The target is a type II toxin-antitoxin system RelE/ParE family toxin from Bacteroidota.

Target sequence: MLYQVVWDIKAKESLRAIYLYIKEASPSAAIMVRKEILNLTASLQKMPERFSTETYLKGSNKEFRSVSLWSYKIIYRIHEQKVRILDIIHTKRNTALIEKLDF

Starting binder sequence: SEENEAEADREIQELFQEMERLARSGRPPTEEEKRRLRERMRRIKALGPGKIKDVLAMIRANGPEFAKLLLAAMQ

Backbone model:
């Protein structure tokens, strides 16, 4: 059974913000991260219920779910034959430690 | 080369998957896990001079646990 994946405006804006933030440091990394997010969200066409509910967002709304990609959390909801991508949230970015990495 | 770039991108994807797994484990990485991270970083560097910049840009965009893991492995 395949679900139709649709994106809310908020989620589109979040993806663009993520892309632009990474692009400041590396255009190729931005393309890679965007591709991985798009691939993961597209995979929700199949068995979107396989990931955990997100009880912290709504106590009474058990339909909110999330899937993680690294430090990003993609928030979505299943309704009938649709998977609606609601937002992509990001944990705290680590700009202070990056200067200590030496390769 | 295009083959080296594709291989480097696969290595970067695997690096971040491994770091995500290690961060979720809730324990410090073992010496073997640290060694694997170091080896993967060497391969990425050898496959393309700009690929370390890509790794750092992705770490900058993620949480602090990935930077901590790499710092621990590289020391």
């Amino acid at each position: 059974m395949l679900y139709q994946v649709v994106w809310d405006i908020k989620a589109k804006e979040s993806l663009r913000a993520i892309y632009l933030y990474i692009k400041e440091a590396s255009p190729s990394a931005a393309i890679m991260v965007r591709k991985e997010i798009l691939n993961l969200t597209a995979s929700l066409q199949k068995m979107p219920e396989r990931f955990s509910t997100e009880t912290y967002l709504k106590g009474s709304n058990k339909e909110f779910r999330s899937v993680s990609l690294w430090s990003y959390k993609i928030i979505y909801r299943i309704h009938e034959q649709k998977v609606r991508i609601l937002d992509i949230i990001h944990t705290k970015r680590n700009t202070a430690l990056i200067e200590k990495l030496d390769f | 080369s295009e083959e080296n770039e594709a291989e480097a991108d696969r290595e970067i994807q695997e690096l971040f998957q491994e770091m995500e797994r290690l961060a979720r484990s809730g324990r410090p990485p073992t010496e073997e896990e640290k060694r694997r991270l170091r080896e993967r970083m060497r391969r990425i560097k050898a496959l393309g001079p700009g690929k370390i910049k890509d790794v750092l840009a992705m770490i900058r965009a993620n949480g602090p646990e990935f930077a901590k893991l790499l710092l621990a492995a590289m020391q």

All structures and effects on binding are computed, not measured, and may be mistaken.

## Trial 1: positions 59 and 60

Mutating I to Y at position 59 and R to Y at position 60, in the binder's helix 3, is predicted to destabilize the complex. Neither the starting design nor the mutant docks reliably, so contacts cannot explain the result. The starting design remains the parent.

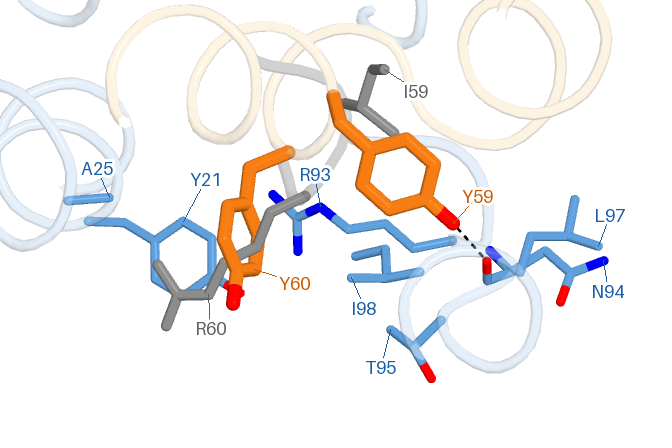
The mutations to Y59 and Y60 near target Y21, A25 and I98, with old side chains gray, new ones orange and target residues blue. Only one of the repeated predictions is pictured each time, with dashes for its possible hydrogen bonds; only those that persist from model to model count as bonds in the text.

## Trial 2: positions 24 and 45

R to W at position 24 in helix 1, with K to V at position 45 in helix 2, is predicted to destabilize the complex. Hydrophobic side chains replace positive charges, but the binder's placement stays uncertain. Both mutations are dropped.

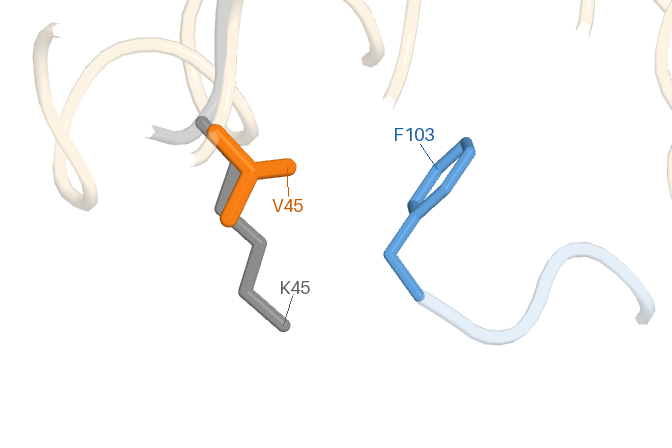
K to V at position 45, with target F103.

## Trial 3: positions 60 and 64

Changing R to F at position 60 and P to Q at position 64, in helix 4, gives a predicted destabilization. There is still no dependable binding mode to interpret, and the parent stands.

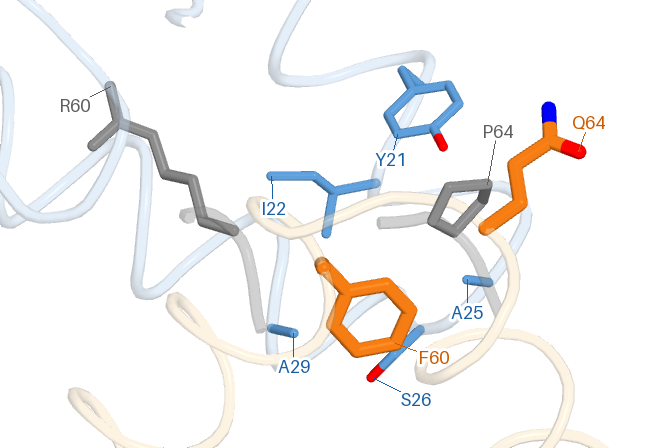
The mutations to F60 and Q64 near target Y21, I22 and A25, with the old binder laid onto the new pose.

## Trial 4: positions 12 and 60

I to L at position 12 in helix 1 and R to M at position 60 are predicted to destabilize the complex, and are discarded. Every replacement of binder R60 so far has fared worse, but always alongside another mutation and without a trustworthy pose.

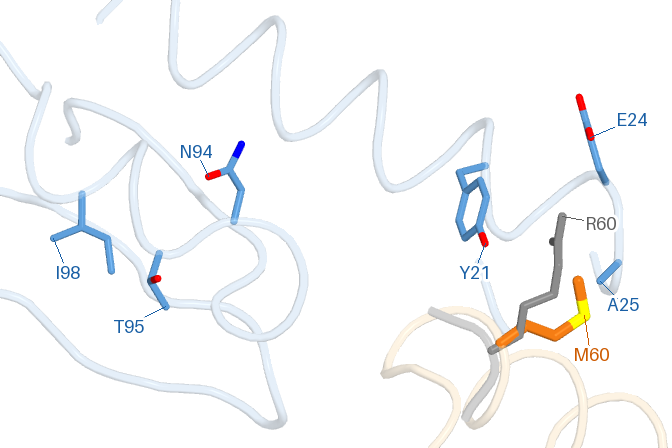
R to M at position 60, with target Y21, E24 and A25.

## Trial 5: positions 61 and 64

With A to P at position 61 and P to A at position 64, the complex is predicted to be destabilized. Proline lacks the amide hydrogen that helices use for hydrogen bonding and may disturb helix 3, though the docking is too uncertain to tell. The parent is unchanged.

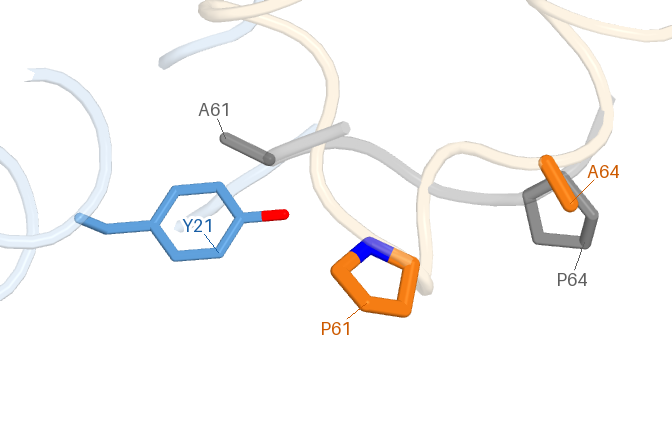
The mutations to P61 and A64 near target Y21, with the old binder laid onto the new pose.

## Trial 6: positions 16 and 50

F to M at position 16 in helix 1, with G to S at position 50 in helix 3, is predicted to stabilize the complex. A well-defined pose now emerges, in which binder M16 rests against W70, a target loop residue. Flexible methionine may adapt to the indole ring more easily than phenylalanine. Binder S50 has no consistent contact with the target, but could help by restraining the backbone. The effects cannot be separated, and the double mutant becomes the parent.

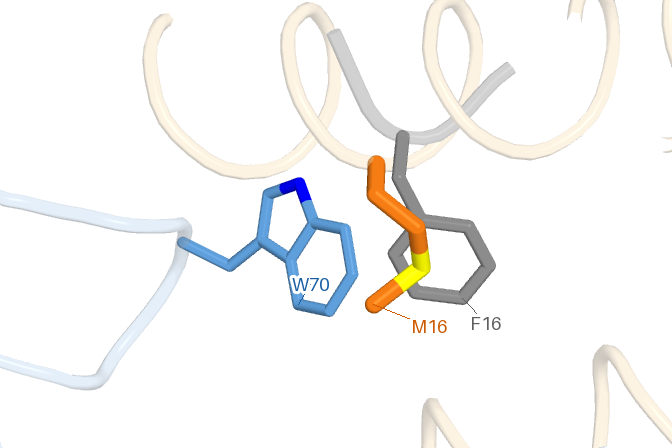
F to M at position 16, with target W70.

## Trial 7: position 48

Mutating G to V at position 48, in a binder loop, is predicted to stabilize the complex. Neither residue makes a lasting contact with the target. Elsewhere, binder D54 loses its hydrogen bond to target S28, and binder A57 leaves target A25. The contacts do not explain the gain, which may come from a stiffer loop. V48 is carried forward.

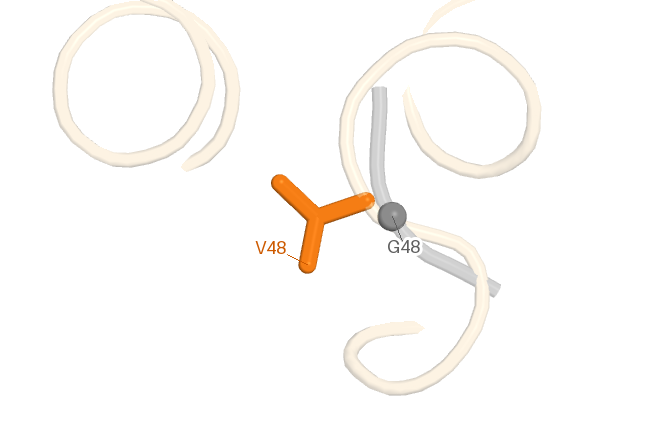
G to V at position 48, with the old binder laid onto the new pose and no target residue close enough to draw.

## Trial 8: position 54

D to F at position 54 in helix 3 is predicted to destabilize the complex severely. In the parent, D54 hydrogen-bonds to target S26 and lies against target A29; the mutant no longer docks reliably. A phenyl ring cannot replace that bond and is probably too large for the site, which suggests a need for a small polar group. D54 stays.

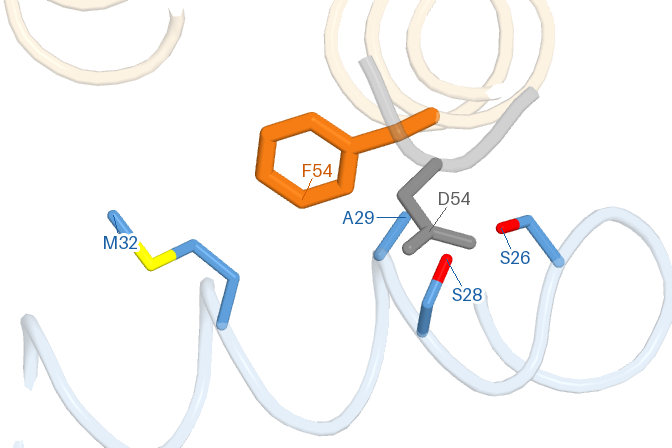
D to F at position 54, with target S26, S28, A29 and M32.

## Trial 9: position 20

The mutation E to L at position 20, in helix 1, is predicted to destabilize the complex. Binder E20 both packs against target W70 and hydrogen-bonds to its backbone. Leucine keeps only the packing, and new contacts from binder P64 to target K92 and binder L70 to target I98 do not compensate. The backbone beside this hydrophobic ring appears to need a polar partner, and the parent is retained.

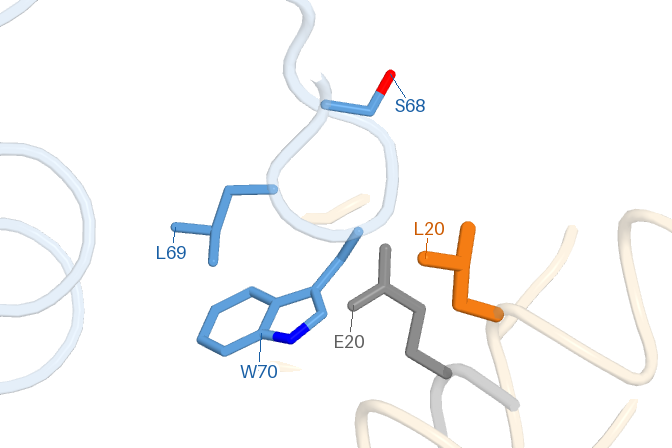
E to L at position 20, with target S68, L69 and W70.

## Trial 10: positions 9 and 61

A large destabilization is predicted for D to Q at position 9, in helix 1, with A to H at position 61. Binder Q9 settles against target M32, which D9 only grazes. Binder A61 sits against target Y21 and I22; histidine also reaches target I18, Y72 and H90, hydrogen-bonding to Y72. More contact is evidently no guarantee of a better fit. The imidazole may crowd a space suited to a methyl group, although Q9 could share the blame. Neither mutation is kept.

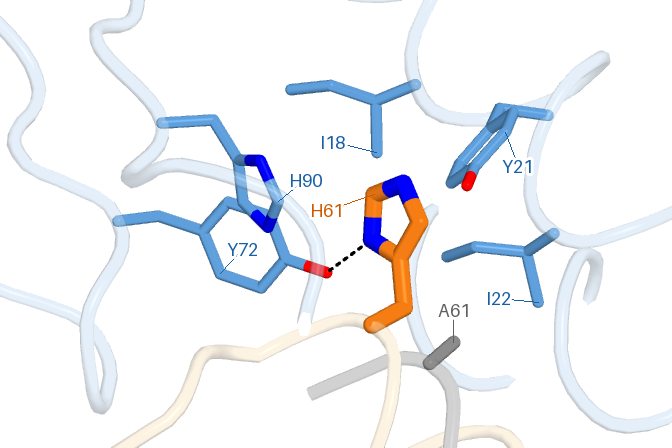
A to H at position 61, with target I18, Y21, I22, Y72 and H90.

## Trial 11: positions 53 and 58

K to G at position 53 and M to F at position 58, both in helix 3, are predicted to destabilize the complex strongly. In the parent, K53 only brushes target A25, while M58 fills a hydrophobic patch formed by target A29, M32, V33 and W70. The mutant has no settled pose. A rigid ring may not fit the patch, and glycine may loosen the helix. The parent stands.

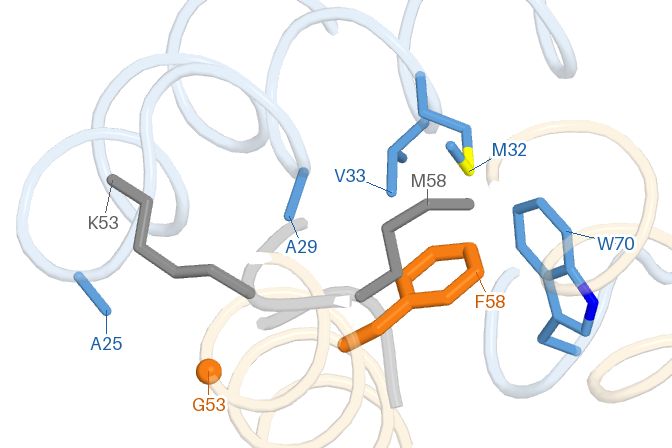
The mutations to G53 and F58, with target A25, A29, M32, V33 and W70.

## Trial 12: positions 58 and 60

M to I at position 58, with R to K at position 60, is predicted to leave the stability of the complex about the same. The shorter isoleucine loses target M32 but keeps A29, V33 and W70, so the patch seems to accept either aliphatic side chain. Neither residue at position 60 engages the target consistently. Binder D54 regains its bond to target S28, and binder N62 meets target W70. With no net gain, the pair is not adopted.

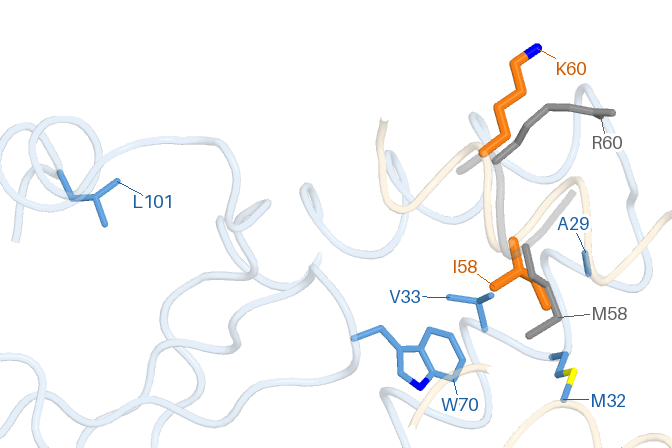
The mutations to I58 and K60, with target A29, M32, V33 and W70.

## Trial 13: positions 13 and 20

Changing Q to K at position 13 and E to Q at position 20, both in helix 1, is predicted to stabilize the complex. Binder Q13 lies against target E36 and hydrogen-bonds to it; lysine forms a salt bridge instead and also lays its chain against target M32. Unlike leucine, glutamine at position 20 preserves the bond to the backbone of target W70 as well as the packing, so a negative charge seems unnecessary there. The pose also shifts, and neither mutation can take sole credit. Both enter the parent.

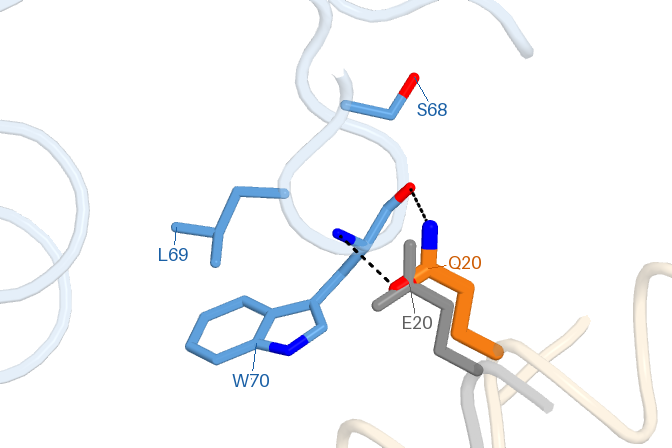
E to Q at position 20, with target S68, L69 and W70.

## Trial 14: positions 16 and 63

M to D at position 16, with G to D at loop position 63, is predicted to destabilize the complex greatly. The pose becomes unreliable. Aspartate puts a charge where methionine covers the ring of target W70, a likely penalty. Binder G63 has no regular target contact, but may permit a turn between helices 3 and 4 that aspartate strains. Both mutations are discarded.

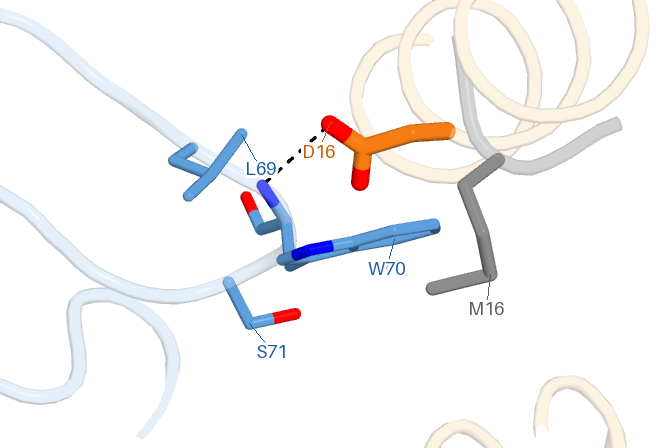
M to D at position 16, with target L69, W70 and S71.

## Trial 15: positions 62 and 66

Mutating N to A at position 62 in helix 3 and F to Q at position 66 in helix 4 leads to a predicted destabilization. Binder N62 packs against target S71 and hydrogen-bonds to its backbone and side chain. Alanine bonds to S71 through its own backbone only, and touches target W70. Binder Q66 still meets W70, but without the aromatic surface of F66.

The pose shifts: binder R24 reaches the backbone of target S68 and binder M41 and K45 reach target F103, while binder K13 leaves target E36 and binder D9 leaves target M32. The new contacts apparently do not repay the losses, and the parent stays.

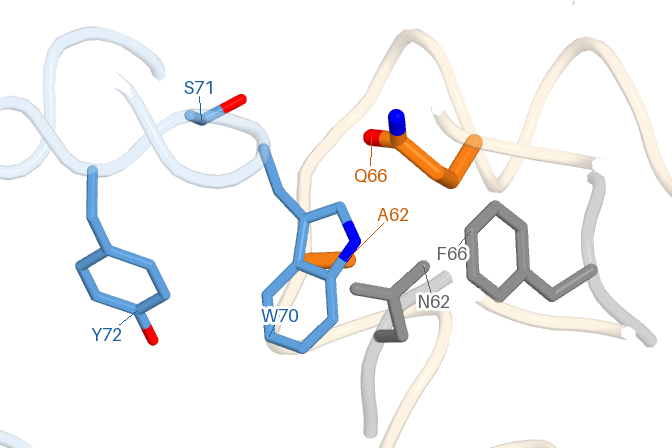
The mutations to A62 and Q66, with target W70, S71 and Y72.

## Trial 16: positions 16 and 48

M to F at position 16 and V to G at position 48, both returns to starting residues, are predicted to destabilize the complex. Phenylalanine contacts target W70 as methionine does. The contacts lost in trial 7 return, and the backbone of binder A61 bonds to target Y72, so contacts do not account for the decline. Since V48 helps on its own in trial 7, its removal may be enough. M16 and V48 remain.

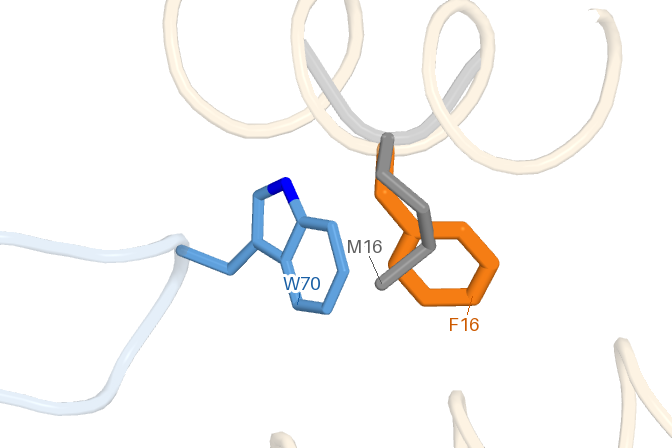
M to F at position 16, with target W70.

## Trial 17: positions 13 and 17

The complex is predicted to be destabilized by K to M at position 13 with Q to M at position 17, in helix 1. Binder M13 touches target E36 and W70, but gives up the salt bridge to E36 and the contact with target M32. Binder M17, like Q17, only skims W70. A new backbone bond from binder N62 to target S71 does not rescue the design. Leaving E36 without its polar partner is a plausible cost, and the parent is kept.

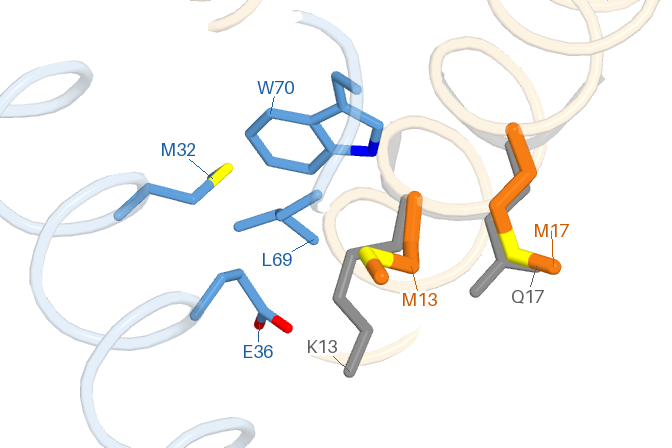
The mutations to M13 and M17, with target M32, E36, L69 and W70.

## Trial 18: positions 17 and 58

Q to D at position 17, with M to I at position 58, is predicted to stabilize the complex. Where Q17 hardly reaches target W70, aspartate hydrogen-bonds to it, presumably at the indole NH. Binder I58 again keeps target A29, V33 and W70 while losing M32. Binder D54 now bonds to and packs against target S28, and the backbone of binder A61 bonds to target H90. Binder D9 leaves target M32, and the salt bridge from binder K13 to target E36 is lost.

The neutral result with I58 in trial 12 hints that D17 matters more, but the parent and accompanying mutation differ. Both mutations are carried forward.

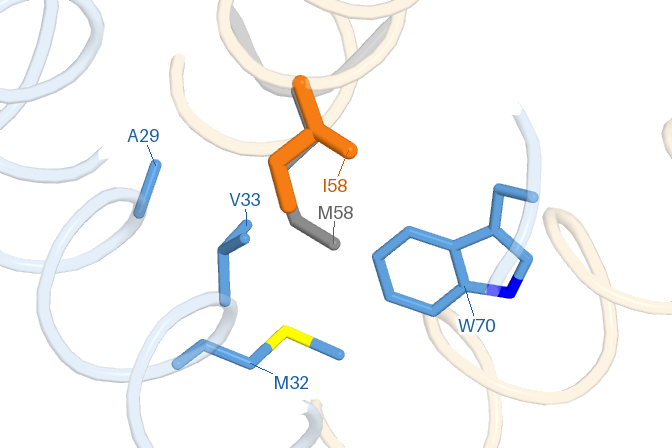
M to I at position 58, with target A29, M32, V33 and W70.

## Trial 19: positions 17 and 65

D to I at position 17, with E to Y at position 65 in helix 4, is predicted to destabilize the complex. Isoleucine cannot hydrogen-bond to target W70 and scarcely contacts it. Binder E65 lies against target K92 and forms a salt bridge with it, whereas tyrosine finds no steady partner. Either loss could explain the result, despite the return of the salt bridge between binder K13 and target E36. The parent stands.

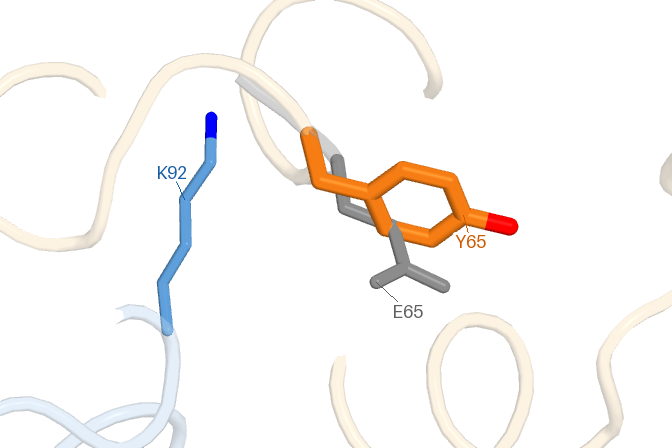
E to Y at position 65, with target K92.

## The resulting design

The best design comes from trial 18 and carries K13, M16, D17, Q20, V48, S50 and I58. It has a confidently modelled interface and is predicted to form a far more stable complex than the starting design.

Final binder sequence: SEENEAEADREIKELMDEMQRLARSGRPPTEEEKRRLRERMRRIKALVPSKIKDVLAIIRANGPEFAKLLLAAMQ

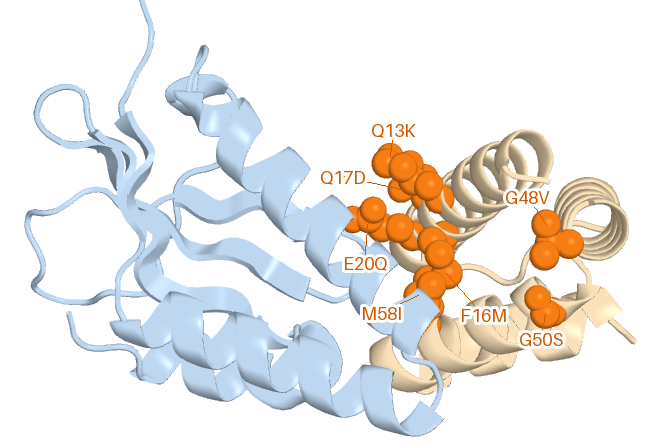
The whole final complex, with the target pale blue, the binder pale orange and side chains that differ from the start as orange spheres.

## What the target favors

The predictions favor a binder that surrounds target W70 with mixed chemistry. Binder M16, I58 and F66 supply hydrophobic packing, D17 bonds to the tryptophan's side chain, and Q20 bonds to its backbone. Position 58 accepts methionine or isoleucine against target A29 and V33, while binder I12 covers target M32.

Along helix 3, the favored residues are a small polar D54 for target S26 and S28, a compact A61 against target Y21 and I22, and N62 for hydrogen bonds to target S71. Binder R60 also bonds to target Y21. Binder E65 complements target K92, and binder K13 lies beside target E36, although that salt bridge appears dispensable. Away from the interface, valine is favored over glycine at position 48.

The clearest changes to avoid, each tested alone, are phenylalanine at position 54 and leucine at position 20. With less certainty, the paired mutations argue against rings at positions 58 and 61, aspartate at position 16, and the loss of polar or charged partners at positions 13, 17, 62 and 65.